User: Which surface does this nanobody cover on its target, a Zn-ribbon domain-containing OB-fold protein from Nitrospirota?

Target: MARKKKEPRPDVVPFEIPDRIEMNYRYSYGGISPFFRAIKEEANLLGSRCARCKKTYLPPRINCSQCYRPTKWVPLGNEGTVITCTTVYYATSRFFSKTPFVCAYIRVDGADTLLLQNIILDDVTQARPGIRVRALFRPERKGEMADFYFVPV

Starting nanobody: DVQLVESGGGLVQPGGSLRLSCAASGRTLGFYSNGWFRQAPGKEREFVVAIDINDDTKDAVSLEGRFTISRDNAKNTVYLQINSLRPEDTAVYYCASNRPFVEDLSGFYGSVDYWGQGTLVTVSS

Structure prediction before any mutation:
């Protein structure tokens, strides 16, 4: 059962059947749910590390991207460095109550990958590569990325 | 508030077994490293065994594998199984929970966040 692609033949039409049942973790990050639970329950950033490749992922990965072996959970701190950032200046009228805002790739200390997240600061022009930031967690958390953001240290 | 409450201590015969429990509130233990320490009369508190977030364990070599840690995340409880009890195992046993941990349990000892009140284990001689 394989396959398939595509020539324009009227009687051969590939169709995709989602293999997912409407269950909580279909397409969910079930194997990385500890990451979201740690945010919700403990206000912690939880990474994953490949012992063989010595690479620490944040956001976590279930398997190493290089050797494909399973990873192990590693608690990380909440400070990091902005590697690149952009200020978003345009929004629809629905979103226009507060622009500009800053979105950044942040290297959290101890991680070898970058985390995409918003930076909240009074003056968006001060957001630039190299600044130090720390995560702040909202008091009411739902287990999602919106539960935290970064601020300058 | 994080609280750790030990239970299950008591008087036991040499060669017997005992299981201690440490129930936690205010912290989901499965996201931390947890361990057991003990303090015999007149001695300093010493490391017994620990477990990390990945369920990897490390015990004190001198205890010859007689001490096993386990965790039940659904009950937010850590256990210490003590087998082949000896009179020198008489001590107050403390549950510990430690936040600043990476992948190596060797650092557990140096910075415990929270301690339990302790539970006394007495092995008759």
């Amino acid at each position: 059962m394989a396959r398939k692609k595509k020539e324009p033949r009227p009687d051969v039409v590939p169709f995709e059947i989602p293999d997912r049942i409407e269950m909580n973790y279909r397409y969910s990050y079930g194997g990385i749910s500890p990451f979201f639970r740690a945010i919700k329950e403990e206000a912690n950033l939880l990474g994953s590390r490949c012992a063989r490749c010595k690479k620490t992922y944040l956001p976590p990965r279930i398997n190493c991207s290089q050797c494909y072996r399973p990873t192990k959970w590693v608690p990380l701190g909440n400070e990091g460095t902005v590697i690149t950032c952009t200020t978003v200046y345009y929004a629809t009228s629905r979103f226009f109550s507060k622009t500009p805002f800053v979105c950044a790739y942040i290297r959290v200390d101890g991680a070898d990958t970058l985390l995409l997240q918003n930076i909240i600061l009074d003056d968006v022009t001060q957001a630039r590569p190299g600044i130090r930031v720390r995560a702040l967690f909202r008091p009411e958390r739902k287990g999602e990325m919106a539960d935290f953001y970064f601020v300058p240290v | 508030d994080v609280q750790l409450v030990e239970s299950g201590g008591g008087l036991v015969q040499p060669g017997g077994s005992l299981r201690l429990s440490c129930a936690a509130s205010g912290r989901t233990l499965g996201f931390y490293s947890n361990g057991w320490f003990r303090q015999a009369p007149g001695k300093e508190r010493e490391f017994v065994v620990a477990i990390d977030i990945n369920d990897d364990t490390k015990d004190a070599v001198s205890l010859e594998g007689r001490f096993t840690i386990s965790r039940d995340n659904a009950k937010n409880t850590v256990y210490l199984q003590i087998n082949s009890l000896r009179p020198e195992d008489t001590a107050v046993y403390y549950c510990a929970s430690n936040r600043p941990f990476v992948e190596d349990l060797s650092g557990f000892y140096g910075s415990v966040d929270y301690w339990g009140q302790g539970t006394l284990v007495t092995v008759s001689s």

Expert: It covers a helix running through P34 to E42, the loop residue N44, and strands bearing L46, R49, K72 and W73. The binder's CDR1 lies against the helix, while CDR2 and CDR3 meet the strands. Numbering is sequential along each chain, not by an antibody scheme.

All structures and binding effects here are predictions from modelled interfaces, not measurements. Every swap is in the binder, and each trial is compared with the reference, the best design so far.

User: Could Y32H, S33A and I53L cost the binder some of its predicted grip?

Expert: Yes, the predicted grip loosens, and no reliable pose emerges. In the reference, CDR1's Y32 hydrogen-bonds to target E42 and N44, while CDR2's I53 rests against target L46 and W73. S33 has no lasting contact. Histidine's shorter reach or leucine's different branching could spoil the fit.

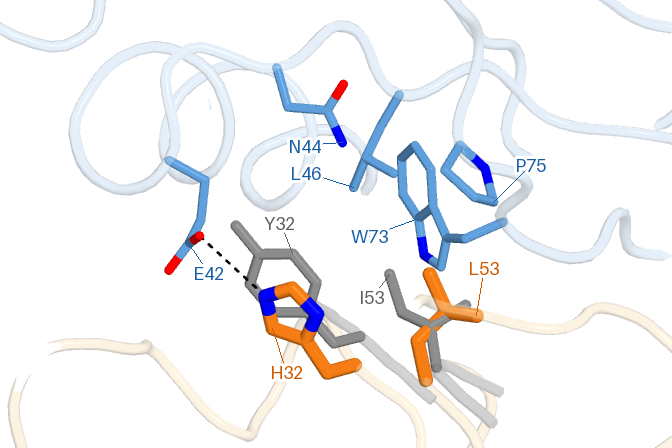
I53L and Y32H near target E42, N44, L46 and W73, with old side chains gray, new ones orange and target residues blue. Dashes in these pictures mark polar contacts in a single prediction; some don't hold up in repeat predictions, and the text doesn't count them.

User: Suppose F31L, Y109S and S111K go in. What happens to predicted binding?

Expert: It decreases, and the binder sits differently. F31 in CDR1 covers target P34, R37, A38, E42 and L46; the smaller leucine keeps only P34 and R37. Neither CDR3 position engages the target, before or after, and no single swap can be blamed.

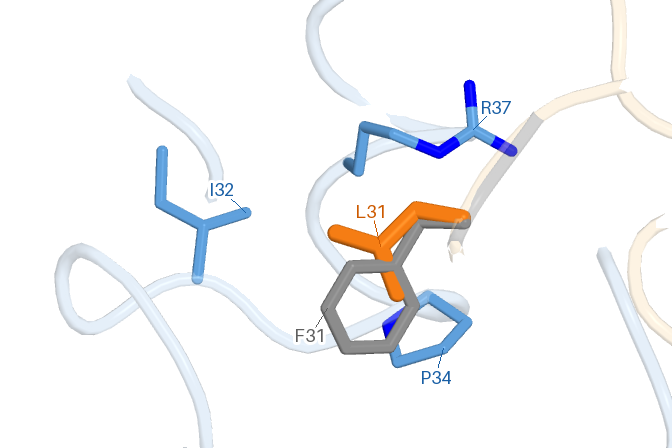
F31L beside target I32, P34 and R37, with the old binder laid onto the new pose.

User: Judge the R27T, F31I, R99S variant: does predicted binding drop?

Expert: Yes, sharply, leaving no dependable pose. R27 in CDR1 only brushes target E42, and R99 in CDR3 has no stable partner. Still, losing both arginines might weaken attraction to the acidic end of the helix, just as F31's broad ring disappears.

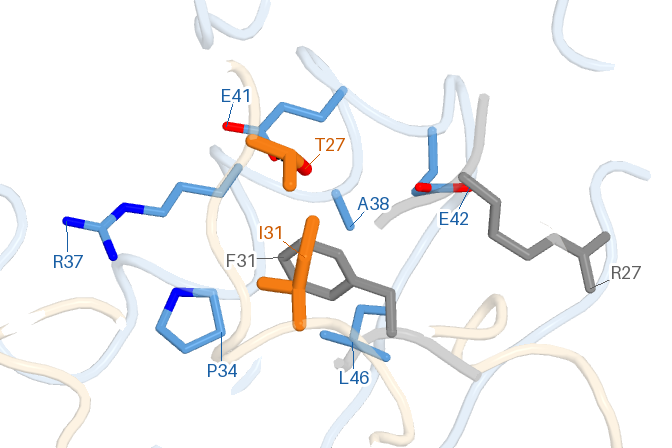
F31I and R27T near target P34, R37, A38, E41 and E42.

User: Good or bad for predicted binding: I53V, N54Y and E103D?

Expert: Very bad, with the pose uncertain. In the reference, CDR2's N54 nestles against target K72 and W73 and hydrogen-bonds to W73's backbone, where tyrosine may be too bulky. The other swaps shorten I53's nonpolar contact and CDR3's E103, which forms a salt bridge with target R49.

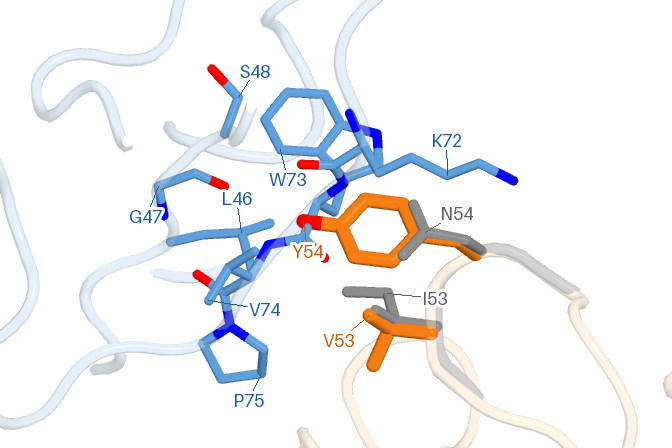
N54Y and I53V, laid onto the earlier pose, near target L46, K72 and W73.

User: True or false: F31L, R99K and Y109W would boost predicted affinity.

Expert: False; predicted affinity falls steeply, and the binder finds no convincing placement. Only F31 has a steady hold on the target to lose, so the contacts may not tell the whole story.

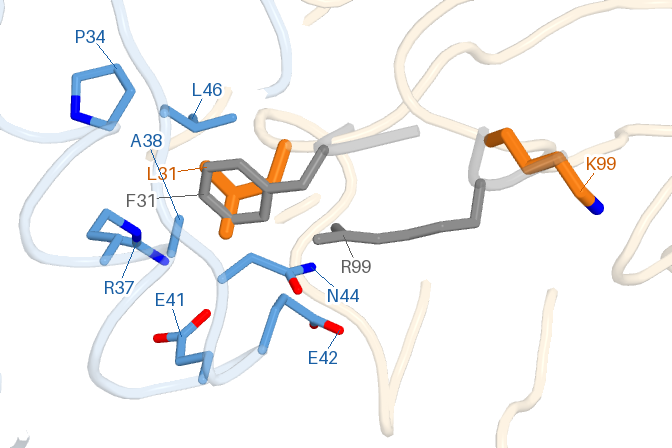
F31L and R99K near target P34, R37, E42 and N44.

User: Could S33M, P100G and F101I weaken the modelled grip?

Expert: No, the modelled grip tightens greatly, and this becomes the reference. M33 makes no lasting contact. In CDR3, G100 now grazes target P75, and I101 grazes W73 and P75, where phenylalanine skimmed only P75. Such light touches hardly explain the gain; perhaps exchanging rigid proline for glycine lets the loop settle.

In this reference, binder R99 hydrogen-bonds to target N44, F31 lies against R37, A38, E41 and E42, and E103 lacks its salt bridge.

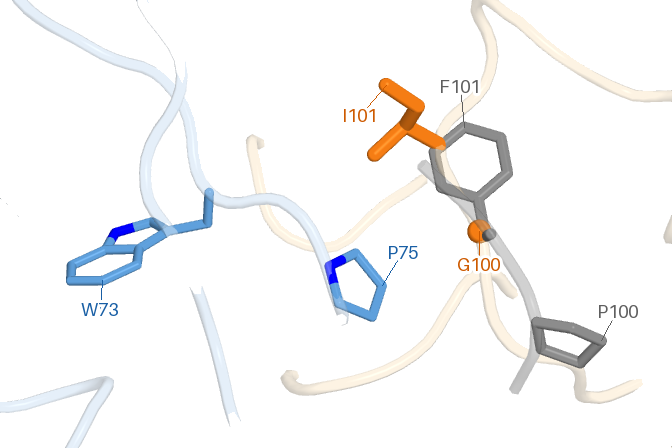
F101I and P100G beside target W73 and P75, with the old binder laid onto the new pose.

User: What happens to expected binding with D55G, V102Y and D113A?

Expert: It decreases. None of these positions holds the target in the reference, and CDR3's new tyrosine merely brushes target P75. Elsewhere, binder R99 loses its bond to target N44 and F31 loses E41, suggesting an indirect disturbance of the loops.

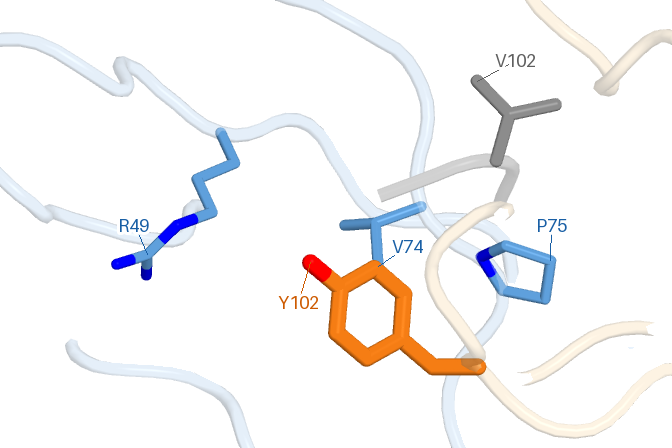
V102Y near target R49, V74 and P75, with the old binder laid onto the new pose.

User: Judge D52N, R99K and E103D: does computed binding drop?

Expert: Yes, heavily, and the pose shifts. Lysine lacks arginine's branched hydrogen-bonding tip, and K99 only skims target E42 instead of bonding to N44. Binder T28 trades target E42 for R37. New contacts, including D103 against target P75, evidently don't compensate. Position 52 in CDR2 has no steady partner either way.

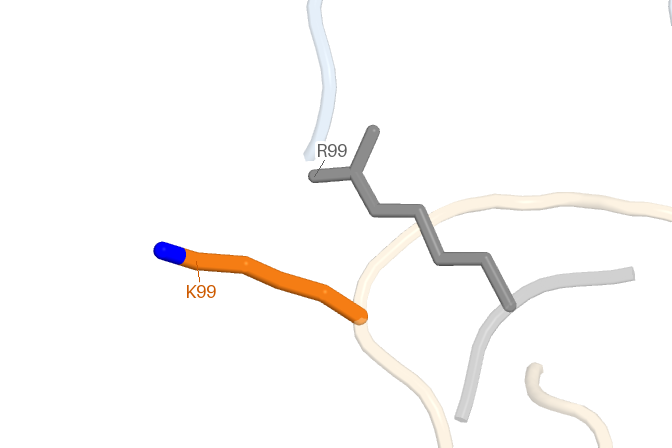
R99K, with the old binder laid onto the new pose and no target residue close enough to draw.

User: F31N, Y32R and D56Q: good or bad for predicted binding?

Expert: Very bad. N31 hydrogen-bonds to target R37 and P34's backbone, and binder R32 and R27 form salt bridges with E42. But both aromatic rings go, along with position 32's bond to target N44 and T28's hold on E42. CDR2's salt bridge from D56 to target K72 also fades to a faint touch. New polar contacts apparently cannot replace that arrangement.

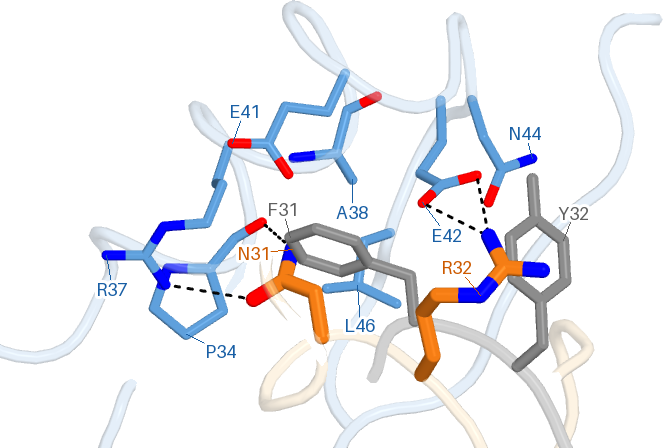
F31N and Y32R near target P34, R37, E42 and N44.

User: True or false: F31L, D52N and D55G would raise expected affinity.

Expert: False; expected affinity plunges, without a trustworthy pose. Leucine offers the helix less surface than F31. The CDR2 aspartates have no steady target partners, but might shape their loop or supply helpful charge near target K72.

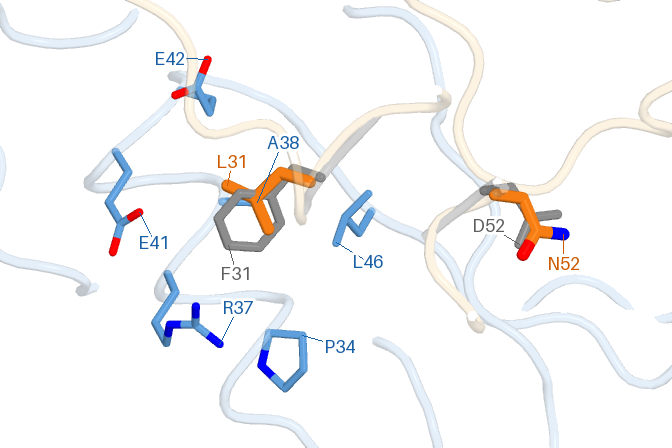
F31L and D52N, laid onto the earlier pose, near target R37, A38, E41 and E42.

User: Could F31L, Y32F and E103D cost some predicted grip?

Expert: Yes, the predicted grip loosens. F32 still leans on target E42, but without tyrosine's hydroxyl the hydrogen bonds to E42 and N44 vanish, a plausible cause. L31 keeps only target R37 and A38, and position 103 remains unengaged.

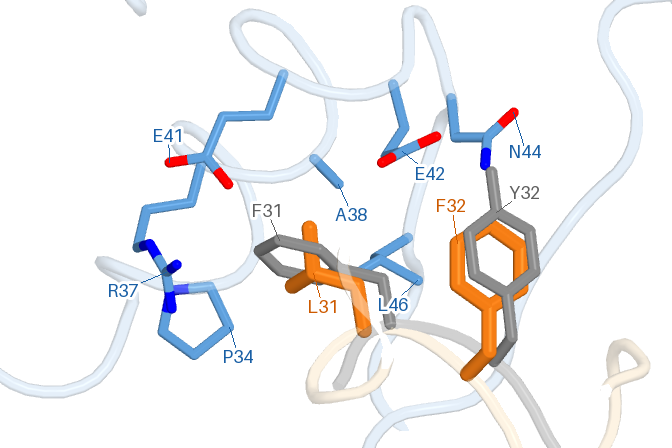
F31L and Y32F near target R37, A38, E42 and N44.

User: Suppose F31L comes with N98S and Y109S. What happens to modelled binding?

Expert: It increases, and all three swaps carry forward into a new reference. L31 rests against target R37 and E42, giving up A38 and E41. Neither serine engages the target, yet binder E103 and D104 both gain salt bridges to R49, perhaps because CDR3 rearranges. F31L also appears in weaker variants, so its own contribution is unclear.

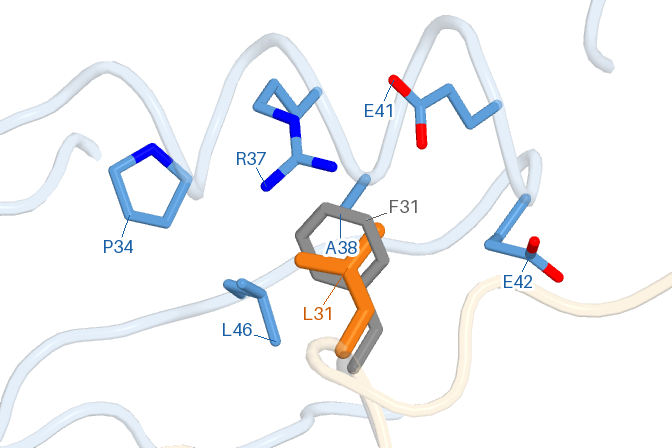
F31L near target R37, A38, E41 and E42.

User: Judge D52N, D55G and V102Y: does predicted binding fall?

Expert: Yes, steeply, and the pose is unresolved. None of the replaced residues has a stable target contact, so direct interactions don't explain it.

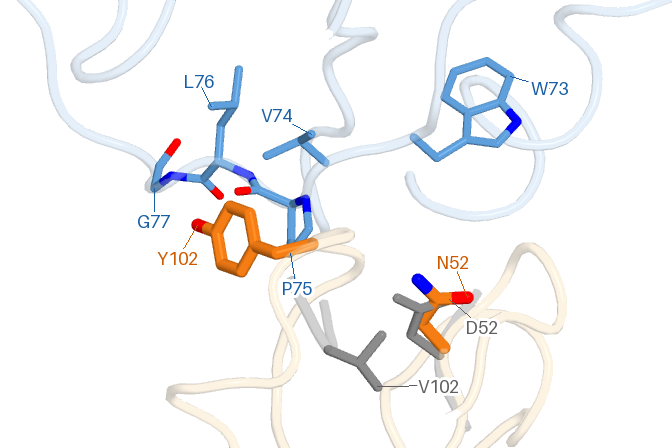
V102Y and D52N, laid onto the earlier pose, near target W73, V74 and P75.

User: Good or bad for computed binding: D52N, D55G and S111K?

Expert: Very bad, and the binder docks differently. These positions lack steady contacts before and after. Every variant containing D52N or D55G fares worse, hinting that those aspartates support CDR2, though neither is tested alone.

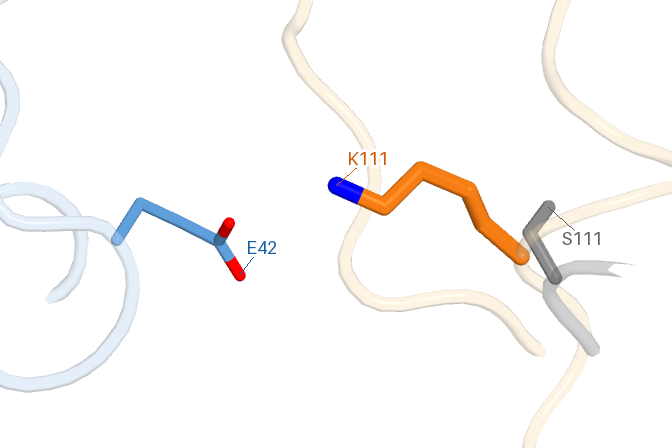
S111K near target E42, with the old binder laid onto the new pose.

User: True or false: R27W, N54I and G100F would boost predicted affinity.

Expert: False; predicted affinity drops a long way, with no credible pose. Isoleucine's side chain cannot replace N54's hydrogen bond to the backbone of target W73. Large rings may also crowd spots where R27 and G100 only graze target E42 and P75.

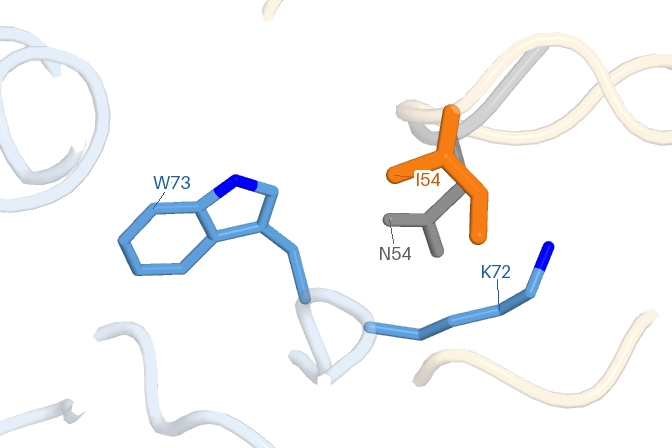
N54I, laid onto the earlier pose, beside target K72 and W73.

User: Could N54D, G100A and D104T loosen the modelled grip?

Expert: Yes, the modelled grip loosens greatly. D54 keeps the bond to target W73's backbone and, like binder D52, gains a salt bridge to K72. However, A100 loses touch with target P75, T104 and E103 both lose R49, and Y32 loses N44. Those losses seem to outweigh the gains.

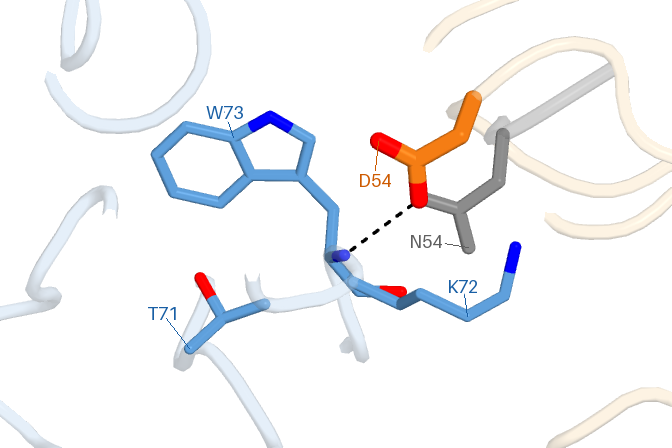
N54D beside target T71, K72 and W73.

User: What happens to expected binding with R27K, N54W and R99L?

Expert: It decreases sharply, and no pose is dependable. In the reference, R99 hydrogen-bonds to target N44 and L76's backbone, which leucine's side chain cannot do. Tryptophan may overfill N54's place beside target K72 and W73, while R27K alters only a glancing contact.

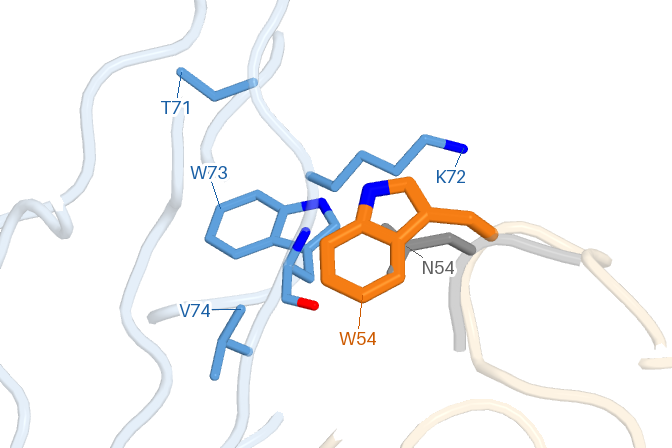
N54W, laid onto the earlier pose, near target K72, W73 and V74.

User: Judge Y32K, N54S and I101A: does predicted binding drop?

Expert: Yes, severely, with the placement in doubt. Lysine removes the ring and hydroxyl serving target E42 and N44. Serine may fall short of W73's backbone, and alanine trims I101, which in the reference sits against target V74.

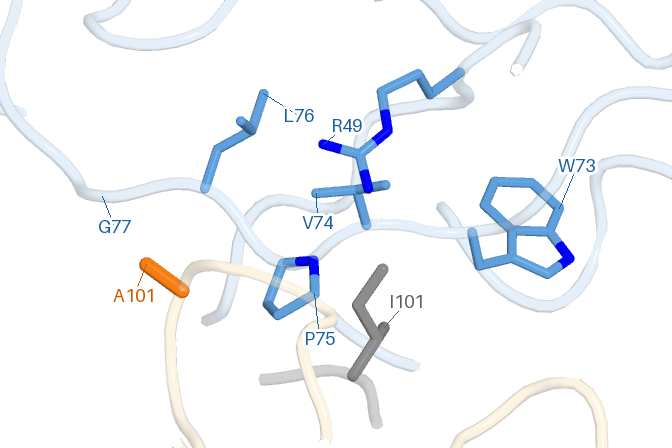
I101A, laid onto the earlier pose, near target W73, V74 and P75.

User: Which design comes out best?

Expert: The one carrying F31L, S33M, N98S, P100G, F101I and Y109S. It is predicted to bind far better than the start, with moderate confidence in its interface.

Final nanobody: DVQLVESGGGLVQPGGSLRLSCAASGRTLGLYMNGWFRQAPGKEREFVVAIDINDDTKDAVSLEGRFTISRDNAKNTVYLQINSLRPEDTAVYYCASSRGIVEDLSGFSGSVDYWGQGTLVTVSS

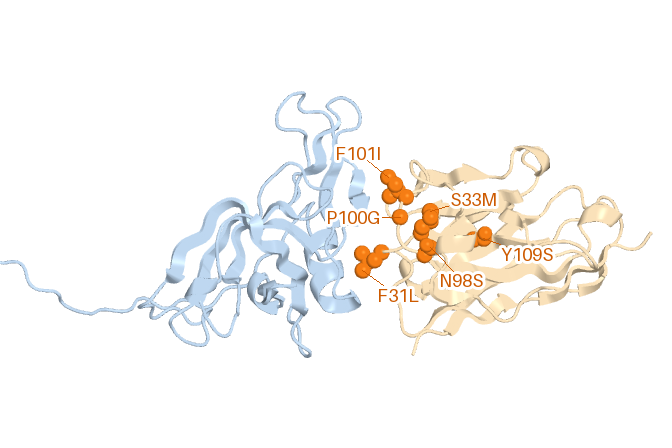
The final complex, with the target pale blue, the binder pale orange and changed side chains as orange spheres.

User: What does this target want from a binder?

Expert: In CDR1, the predictions favor T28 hydrogen-bonding to target E41 and E42, a nonpolar residue at 31 against the helix, and Y32 bridging E42 and N44. In CDR2, they favor nonpolar I53 against target L46 and W73, compact, polar N54 at W73's backbone, and acidic D56 beside K72. In CDR3, they favor R99 reaching target N44 and L76's backbone, glycine at 100, isoleucine at 101 against V74, and acids at 103 and 104 facing R49.

Because the swaps come in groups, individual roles remain inferences. Still, the predictions argue against replacing binder Y32, N54 or R99, neutralizing D52 or D55, or adding salt bridges at the expense of the existing hydrogen bonds.